# A minibinder for the flagellar chaperone FliS

FliS, here from Gammaproteobacteria, is a secretion chaperone that holds flagellin before export. The site is mostly helical, with hydrophobic side chains bordered by polar residues and short loops.

Target sequence: MNSQLAVDSYAQVHRSSAVESASPHKLICMLFDGALERIAQAKGAMEYGNIEMKGGKINSAITIVGGLRESLDPDQGGDIAENLDALYIYIQNILMKAHLENNPEKLDEAAHLLNELRSAWAQIGE

Starting binder, 94 residues: MSEFFSSRRGRREERREEFKEVLEEVFGGFGLSPDELIEIIFEQVNKDLRKFRKIKKELEKDPEALAEVKEELARLLRVLGGSSDALEELLARV

Predicted complex (target, then binder):
């Protein structure tokens, strides 16, 4: 690849904040990590039969993915934004099914897809 | 709650408030309000979408440029940048 993946200078504006020295790009990666953490917590709750915690963590992960969906601007993202929205909808649906079916394999699938997306976002922020 | 389900504006505002609560959990102590975080996330997501589109266009112009892009990103861009059939095939797997 050519050098077109240069580090975005916008991140430097936010590095002056003490606790929030993370770039805006890193905030997006933290959202993916937050969803992944909640899925792992839901899987643990599923193993121990804690239905209320399972549901709460799954709902929280669905909410994070929903926020990522609401951030997509079709005018700026084109086909990628449309397909990404469909992928996010799919992730939300399998998370709901994982809860309803008590199915840990659907949690694993959601986590796998979110890791793929996180990795892609991490790569372009370098 | 019927007004919640019957109002598109009401449902969007409810989802936004739920997202703000999760942002407090994920980014608590960052010194930024949830509204500031939402704006930053929106701006950066769309900047990154433009980067993804640019990379996809470069890969289409020069197939050998694919060798320099990490395999995980190239694979994702082929799915996300492909036809709706390719995405539907991925989604039909489970």
């Amino acid at each position: 690849m050519n050098s077109q993946l240069a580090v975005d200078s916008y991140a430097q504006v936010h590095r002056s904040s003490a606790v929030e020295s993370a770039s805006p790009h890193k905030l997006i990666c933290m959202l993916f990590d937050g969803a992944l953490e909640r899925i792992a917590q839901a899987k643990g709750a599923m193993e121990y039969g804690n239905i209320e915690m399972k549901g709460g963590k799954i709902n929280s992960a669905i909410t994070i993915v929903g926020g990522l969906r609401e951030s997509l601007d079709p005018d700026q993202g084109g086909d990628i934004a449309e397909n990404l929205d469909a992928l996010y909808i799919y992730i939300q649906n399998i998370l709901m099914k994982a809860h309803l079916e008590n199915n840990p394999e659907k949690l694993d699938e959601a986590a796998h897809l979110l890791n793929e997306l996180r990795s892609a976002w991490a790569q372009i922020g370098e | 709650m019927s007004e919640f389900f019957s109002s598109r504006r009401g449902r969007r505002e409810e989802r936004r408030e739920e997202f703000k609560e999760v942002l407090e959990e994920v980014f608590g102590g960052f010194g930024l309000s949830p509204d500031e975080l939402i704006e930053i996330i929106f701006e950066q997501v769309n900047k990154d979408l433009r980067k993804f589109r640019k990379i996809k266009k470069e890969l289409e112009k020069d197939p050998e440029a694919l060798a320099e892009v990490k395999e995980e990103l190239a694979r994702l861009l082929r799915v996300l940048g492909g036809s709706s059939d390719a995405l539907e095939e991925l989604l039909a797997r489970v």

All structures and binding outcomes here are computed predictions, not measurements. Each variant is made from the best design so far, its parent, and its swaps are kept only if it improves on that parent. Target residues, singly or in a series, are introduced by "FliS"; all others are the binder's.

## The edges of the site

Variant 1 swaps Glu68 to Lys, Val69 to Ile and Gly81 to Ile. The first two have no lasting target contact, while Gly81 grazes FliS Ile80 and Asn83. Is this predicted to be the better binder?

Result: No, it is predicted comparable. Lys68 and Ile69 stay unengaged, and Ile81 only brushes FliS Asn83. The added bulk apparently finds little to cover.

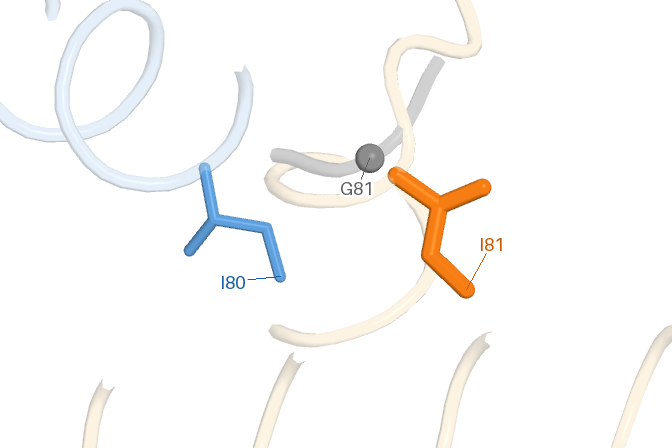
Gly81 to Ile beside FliS Ile80, with the old residue gray, the new one orange and the target blue. These views use one predicted model apiece and draw its polar contacts as dashes; the text follows the consensus of the predictions, so the two can differ.

Variant 2 swaps Phe42 to Ala, Lys51 to Arg and Val94 to Gln. Phe42 touches FliS Ser71 and Asp73, Lys51 meets FliS Ile124, and Val94 meets FliS Glu109. Would this be a step backward?

Result: No, the prediction is more like standing still. Ala42 keeps FliS Ser71, Arg51 hydrogen-bonds to the FliS Ile124 backbone, and Gln94 adds FliS Tyr90. The ring at 42, facing polar residues, seems dispensable.

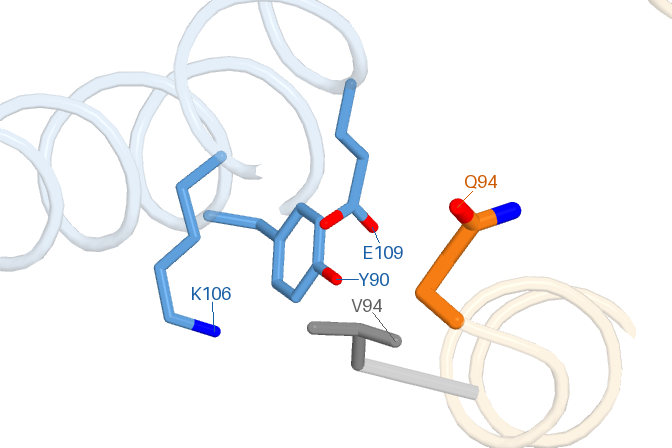
Val94 to Gln, with FliS Tyr90, Lys106 and Glu109.

## The N-terminal side of FliS

Variant 3 swaps Phe19 to Asn, Phe27 to Tyr and the unengaged Glu68 to Tyr. In helix 1, Phe19 covers FliS Leu31, Thr63, Ile64 and Gly67, and Phe27 covers FliS Leu27, Met30 and Leu31. Would this variant lose grip?

Result: Yes, its predicted grip loosens greatly. The binder cannot be placed reliably, so new contacts are unknown. Making both helix 1 positions more polar probably spoils a hydrophobic patch.

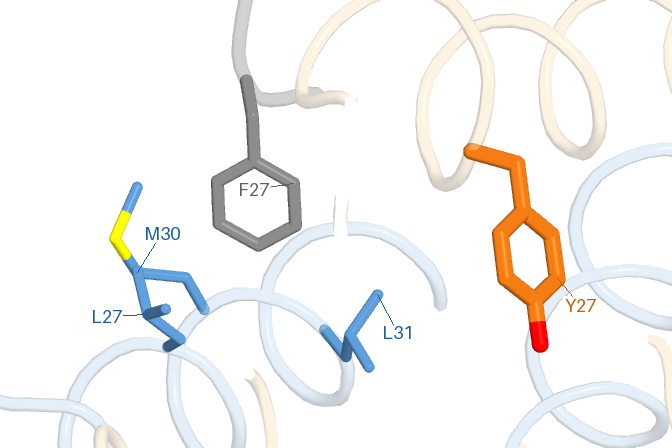
Phe27 to Tyr, overlaid on the parent's pose, with FliS Leu27, Met30 and Leu31.

Variant 4 swaps Gly29 to Gln, Gln44 to Ile and Leu87 to Asn. Gly29 skims FliS Glu20, Gln44 lies against FliS Pro24, His25 and Ile28, and Leu87 meets FliS Asn83. Does it bind less or more avidly than the parent?

Result: Less avidly, as modelled. Ile44 trades FliS His25 for FliS Leu27, Gln29 disengages, and Asn87 hardly reaches its partner. Lost packing or the loss of a flexible loop glycine could be responsible.

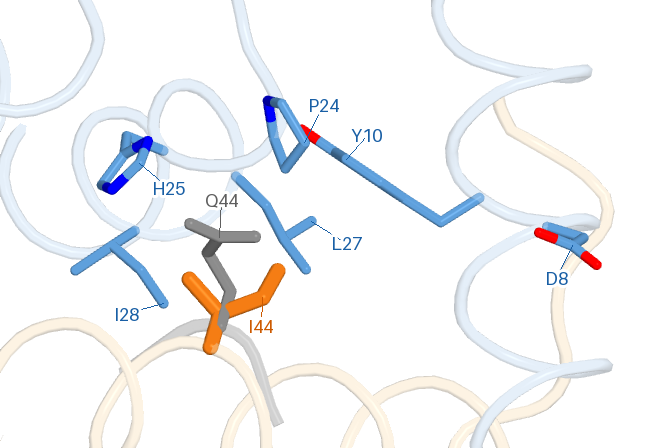
Gln44 to Ile, with FliS Pro24, His25, Leu27 and Ile28.

## The C-terminal helix of FliS

Variant 5 swaps Lys56 to Arg and Glu72 to Pro. Lys56 grazes FliS Ile80, and Glu72 hydrogen-bonds to FliS Ser119. Judge this variant: does binding drop?

Result: No, predicted binding climbs, and this becomes the parent. Arg56 forms a salt bridge with FliS Asp79, Pro72 rests on FliS Ser119 and Gln123, and the Leu73 backbone bonds to FliS Gln123. Proline may steady the start of helix 4, though either swap could supply the gain.

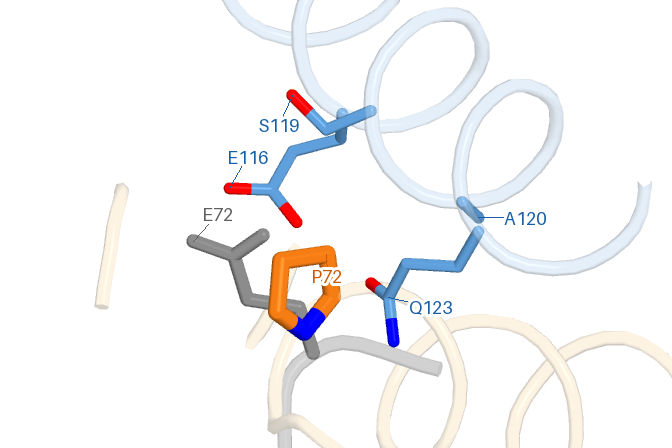
Glu72 to Pro, with FliS Glu116, Ser119, Ala120 and Gln123.

Variant 6 swaps Asp48 to Asn and Leu76 to Lys. Asp48, in helix 2, hydrogen-bonds to FliS His25 and Trp121, while Leu76 sits on FliS Leu117 and Ala120. Is this a gain or a loss for binding?

Result: A predicted loss. Asn48 makes neither hydrogen bond, and Lys76 leaves FliS Leu117. An amide accepts hydrogen bonds less strongly than a carboxylate, and a charge suits a hydrophobic patch poorly, so both swaps may hurt.

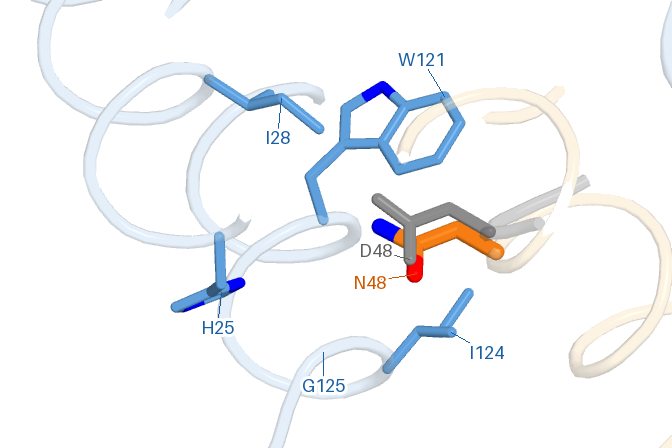
Asp48 to Asn, with FliS His25, Trp121 and Ile124.

## Helices 1 and 2 and their surroundings

Variant 7 swaps Leu23 to Ala and Phe27 to Leu. Leu23 just reaches FliS Leu31, and Phe27 covers FliS Leu27, Met30 and Leu31. Is this predicted to be the better binder?

Result: No, it is predicted comparable. The new leucine keeps the ring's partners, and Val26 gains FliS Leu31 and Gly34. Position 27 apparently need not be aromatic.

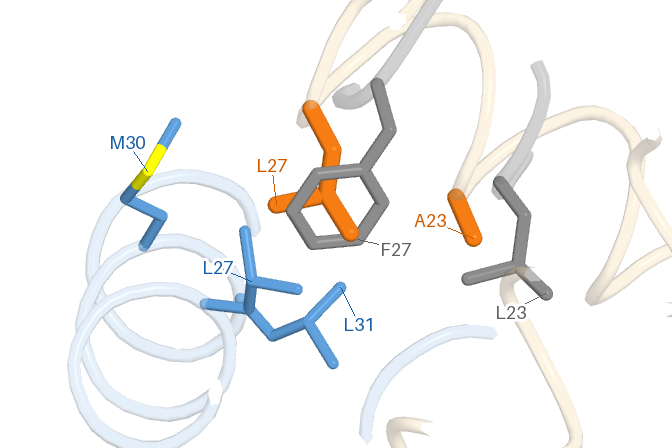
Phe27 to Leu and Leu23 to Ala, with FliS Leu27, Met30 and Leu31.

Variant 8 swaps Asp48 to Tyr and Arg50 to Val. Asp48 hydrogen-bonds to FliS His25 and Trp121, and Arg50 to FliS Gln76. Would this be a step backward?

Result: Yes, predicted binding worsens. Tyr48 spreads over FliS His25, Trp121, Ile124 and Gly125, but neither new side chain keeps the hydrogen bonds. Broader packing seems a poor substitute for them.

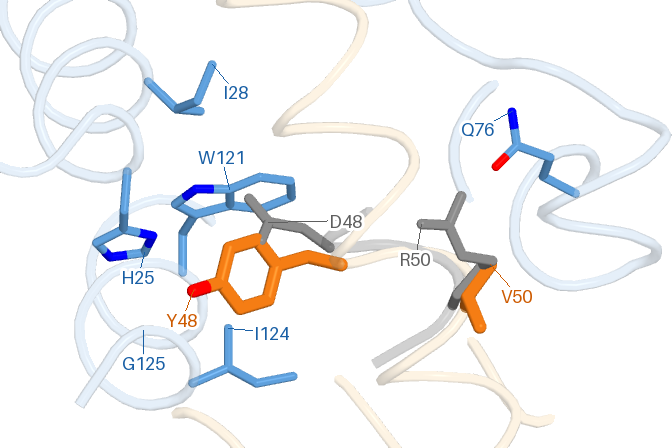
Asp48 to Tyr and Arg50 to Val, with FliS His25, Gln76, Trp121 and Ile124.

Variant 9 swaps Phe27 to Tyr and Leu80 to Ala. Phe27 lies on FliS Leu27, Met30 and Leu31, and Leu80, in helix 4, on FliS Ile80, Asn83 and Leu84. Would this variant lose grip?

Result: Yes, its grip is expected to loosen. Tyr27 keeps its partners and bonds to the FliS Leu27 backbone. Ala80 retains a backbone bond to FliS Asn83 but rests only against FliS Ile80. Lost packing is a plausible cause, as is the cost of burying a hydroxyl.

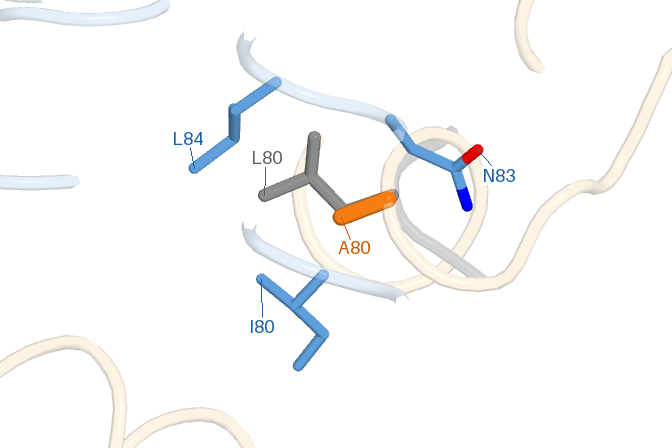
Leu80 to Ala, with FliS Ile80, Asn83 and Leu84.

Variant 10 swaps Ile41 to Trp and Val79 to Gln. Ile41 fits against FliS Ile28 and Leu31, while Val79 brushes FliS Asn83. Does it bind less or more avidly than the parent?

Result: Far less avidly, by prediction. Trp41 extends to FliS Gly67, Leu68 and Ser71, but Phe42 and Asn46 lose their packing against FliS Asp73, and Gln79 is unengaged. The large indole may wedge helix 2 out of its fit.

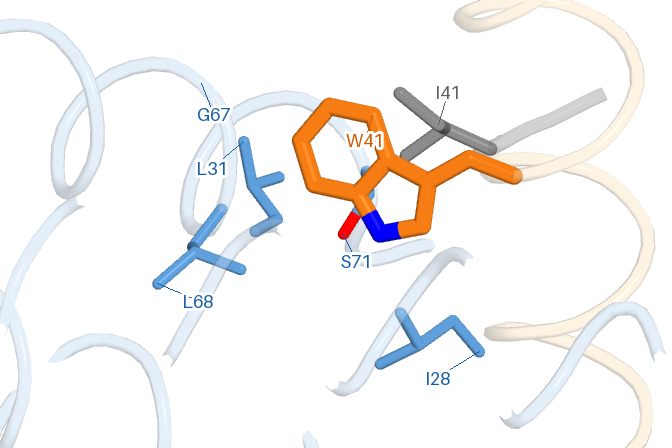
Ile41 to Trp, with FliS Ile28, Leu31, Gly67, Leu68 and Ser71.

Variant 11 swaps Phe30 to Ile and Phe42 to Leu. From its loop, Phe30 touches FliS Ala22, Leu27 and Met30, while Phe42 meets FliS Ser71 and Asp73. Judge this variant: does binding drop?

Result: No, computed binding holds steady. Ile30 shifts to FliS Val19, and Leu42 keeps only FliS Ser71. Neither ring appears essential.

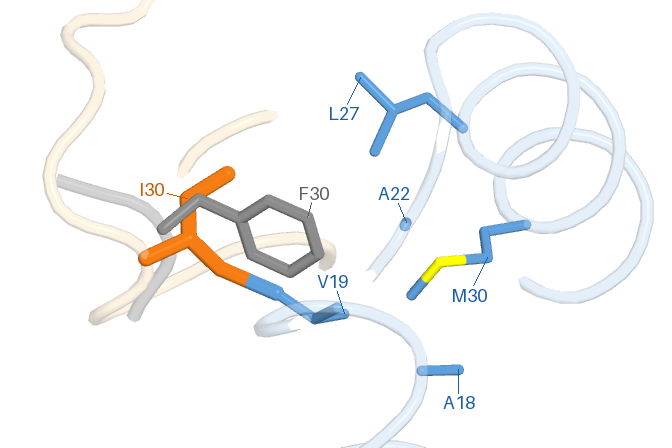
Phe30 to Ile, with FliS Val19, Ala22, Leu27 and Met30.

Variant 12 swaps Phe19 to Gln, Val22 to Tyr and Phe27 to Val. Phe19 and Val22 share FliS Thr63 and Ile64, and Phe27 covers FliS Leu27, Met30 and Leu31. Is this a gain or a loss?

Result: A loss in predicted binding. Gln19 merely skims FliS Glu70, and Val27 gives up FliS Leu31, which Tyr22 picks up. As in variant 3, a polar residue at 19 is a likely culprit, though not an isolated one.

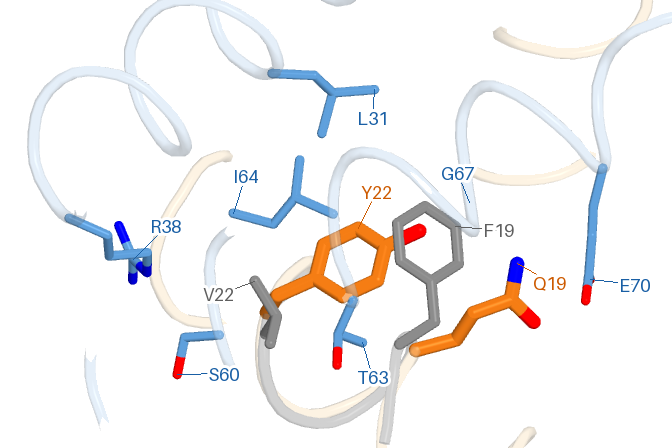
Val22 to Tyr and Phe19 to Gln, with FliS Leu31, Thr63, Ile64 and Glu70.

## Helix 4 and the central FliS loop

Variant 13 swaps Phe42 to Gln and Pro72 to Lys. Phe42 touches FliS Ser71 and Asp73, and Pro72 rests on FliS Ser119 and Gln123. Is this predicted to be the better binder?

Result: No, it is predicted worse. Gln42 keeps FliS Ser71, Lys72 makes only glancing contacts, and Leu73 loses FliS Gln123. Since position 42 tolerates alanine and leucine, losing the proline is the likelier cause.

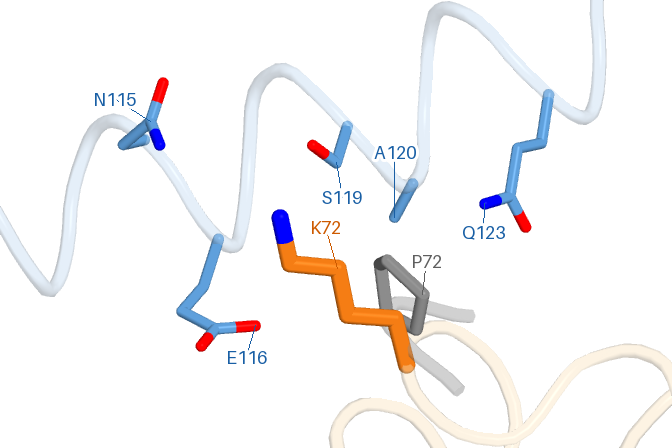
Pro72 to Lys, with FliS Glu116, Ser119 and Gln123.

Variant 14 swaps Leu73 to Tyr and Leu91 to Gln. Leu73 contacts FliS Gln123 and Ile124, while Leu91, in helix 5, contacts FliS Tyr90 and Leu113. Would this be a step backward?

Result: Yes, modelled binding worsens. Tyr73 loses FliS Gln123, backbone bond included, and Gln91 only grazes FliS Tyr90. Tyrosine may be too bulky for its place, or glutamine too polar.

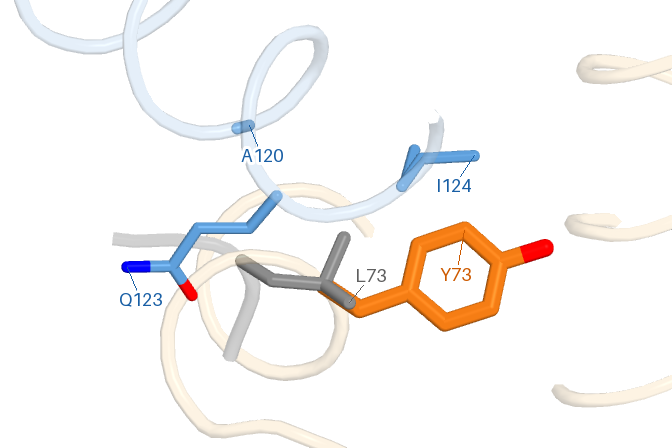
Leu73 to Tyr, with FliS Ala120, Gln123 and Ile124.

Variant 15 swaps Phe27 to Tyr, Leu49 to Trp and Leu90 to Asn. Phe27 covers FliS Leu27, Met30 and Leu31; Leu49 nestles against FliS Leu72, Gly77 and Ala81; Leu90 meets FliS Leu113 and Glu116. Would this variant lose grip?

Result: Yes, its predicted grip loosens. Tyr27 bonds to the target backbone and Trp49 reaches FliS Gln76, Ile80 and Leu84, but Asn90 disengages and Asn46 loses its bond to FliS Ser71. Crowding at the loop, a buried hydroxyl or lost helix 5 packing could each contribute.

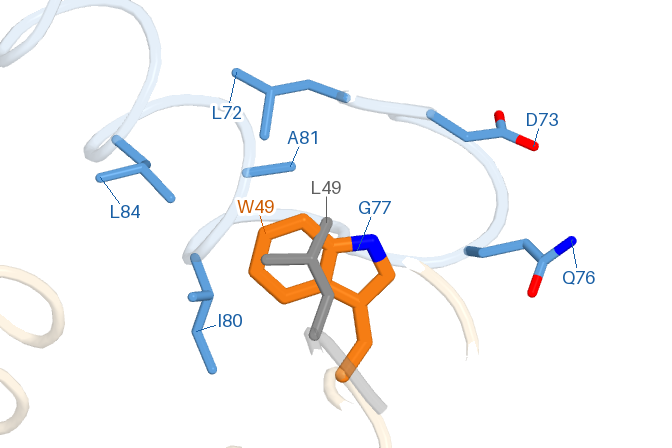
Leu49 to Trp, with FliS Leu72, Gln76, Gly77, Ile80, Ala81 and Leu84.

Variant 16 swaps Val22 to Leu, Lys51 to Tyr and Leu80 to Asn. Val22 touches FliS Thr63 and Ile64, Lys51 bonds to the FliS Ile124 backbone, and Leu80 covers FliS Ile80, Asn83 and Leu84. Does it bind less or more avidly?

Result: Less avidly, as computed. Leu22 adds FliS Ser60, but Tyr51 loses the hydrogen bond and Asn80 scarcely reaches FliS Asn83. Together with variant 9, this suggests that position 80 needs hydrophobic bulk.

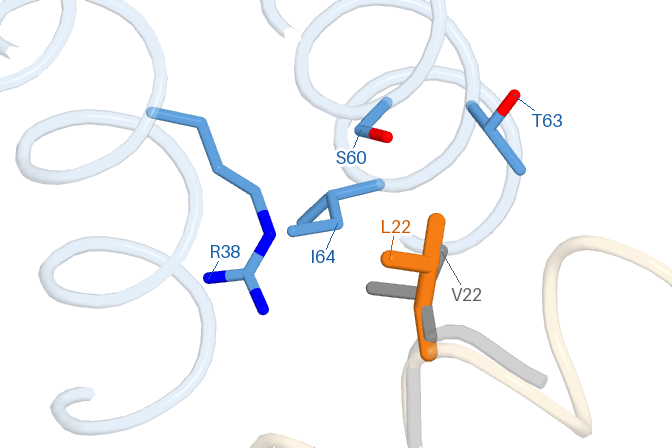
Val22 to Leu, with FliS Arg38, Ser60, Thr63 and Ile64.

## Around FliS Met30 and Trp121

Variant 17 swaps Phe30 to Tyr, Gln44 to Met and Arg53 to Gln. Phe30 touches FliS Ala22, Leu27 and Met30; Gln44 meets FliS Pro24, His25 and Ile28; Arg53 bonds to the FliS Gln76 backbone. Judge this variant: does binding drop?

Result: No, it is predicted to hold steady. Tyr30 keeps only FliS Met30, and Gln53 bonds to the FliS Gly77 backbone instead. Met44 preserves glutamine's partners, as isoleucine does not, perhaps because it is similarly long and flexible.

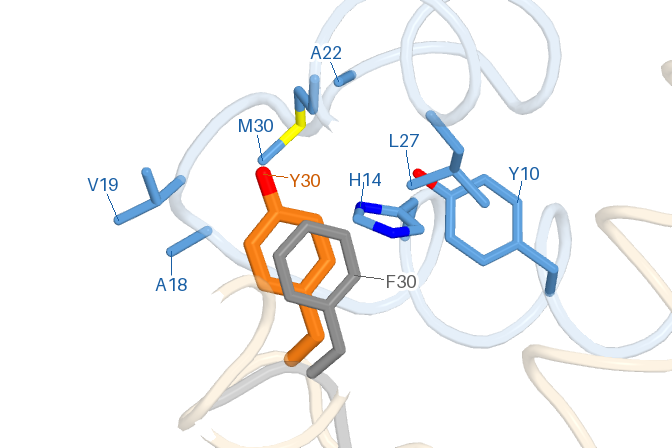
Phe30 to Tyr, with FliS Ala22, Leu27 and Met30.

Variant 18 swaps Val26 to Met, Arg56 to Trp and Leu76 to Phe. Val26 skims FliS Met30, Arg38 and Ile64, Arg56 pairs with FliS Asp79, and Leu76 sits on FliS Leu117 and Ala120. Is this a gain or a loss?

Result: A predicted gain, and this becomes the parent. Met26 settles on FliS Leu31, Gly34 and Arg38, Phe76 adds FliS Ile80 and Trp121, and Trp56 has no lasting contact. Fuller packing at 26, 76 or both seems to outweigh the lost salt bridge.

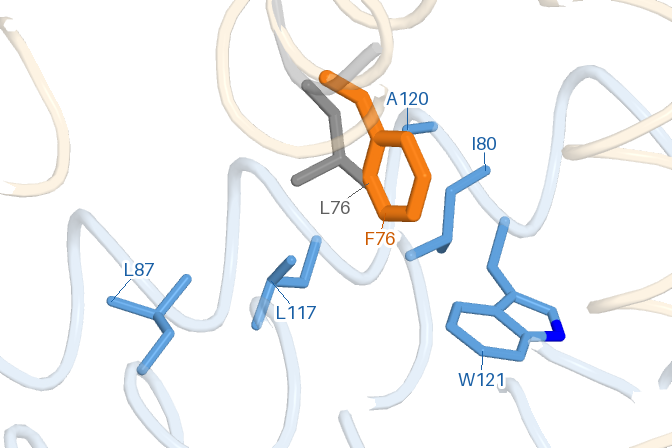
Leu76 to Phe, with FliS Ile80, Leu117, Ala120 and Trp121.

Variant 19 swaps Phe30 to Leu and Asp48 to Asn. Phe30 touches FliS Ala22, Leu27 and Met30, and Asp48 hydrogen-bonds to FliS Trp121. Is this predicted to be the better binder?

Result: No, it is predicted worse. Leu30 disengages, and Asn48 again stays in contact without the hydrogen bond. Position 30 tolerates other swaps, which points toward Asp48, although the lost loop contacts may also matter.

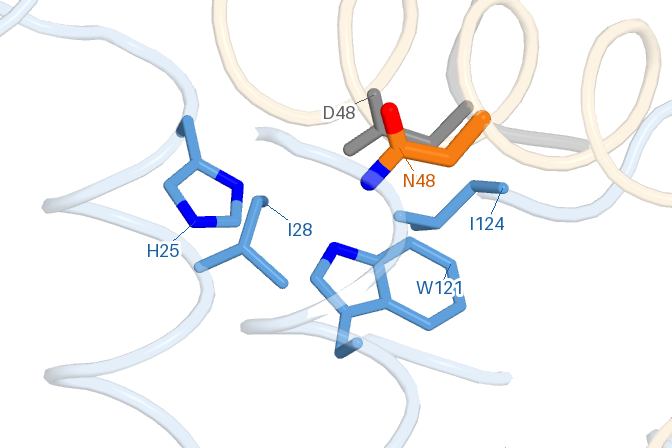
Asp48 to Asn, with FliS His25, Ile28, Trp121 and Ile124.

## The whole interface

The best design is variant 18, which is predicted to bind better than the start. It carries Val26 to Met, Lys56 to Trp (by way of Arg), Glu72 to Pro and Leu76 to Phe.

Final sequence: MSEFFSSRRGRREERREEFKEVLEEMFGGFGLSPDELIEIIFEQVNKDLRKFRKIWKELEKDPEALAEVKEPLARFLRVLGGSSDALEELLARV

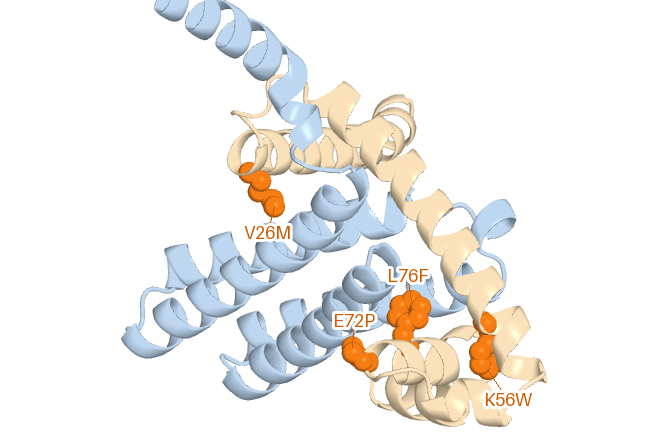
The final complex, with FliS pale blue, the binder pale orange and side chains that differ from the start as orange spheres.

Because every variant combines swaps, preferences at single positions are inferences. The predictions favor hydrophobic cover around FliS Leu31 and Ile64, from Phe19, Met26, Phe or Leu at 27, and Ile41. Along helix 4 they favor Pro72, Leu73, Phe76 and Leu80. In helix 2 they favor Leu49 against the central FliS loop and a carboxylate at 48 to accept a hydrogen bond from FliS Trp121. Leucines at 90 and 91 probably add support, while position 42 and, less clearly, position 30 allow variety.

The predictions argue against polar side chains at the hydrophobic positions, replacing Asp48, shrinking Leu80, and large rings at 41, 49 or 73. Extra bulk appears to help where there is room for it, as at 26 and 76, but touching more of FliS does not by itself improve predicted binding.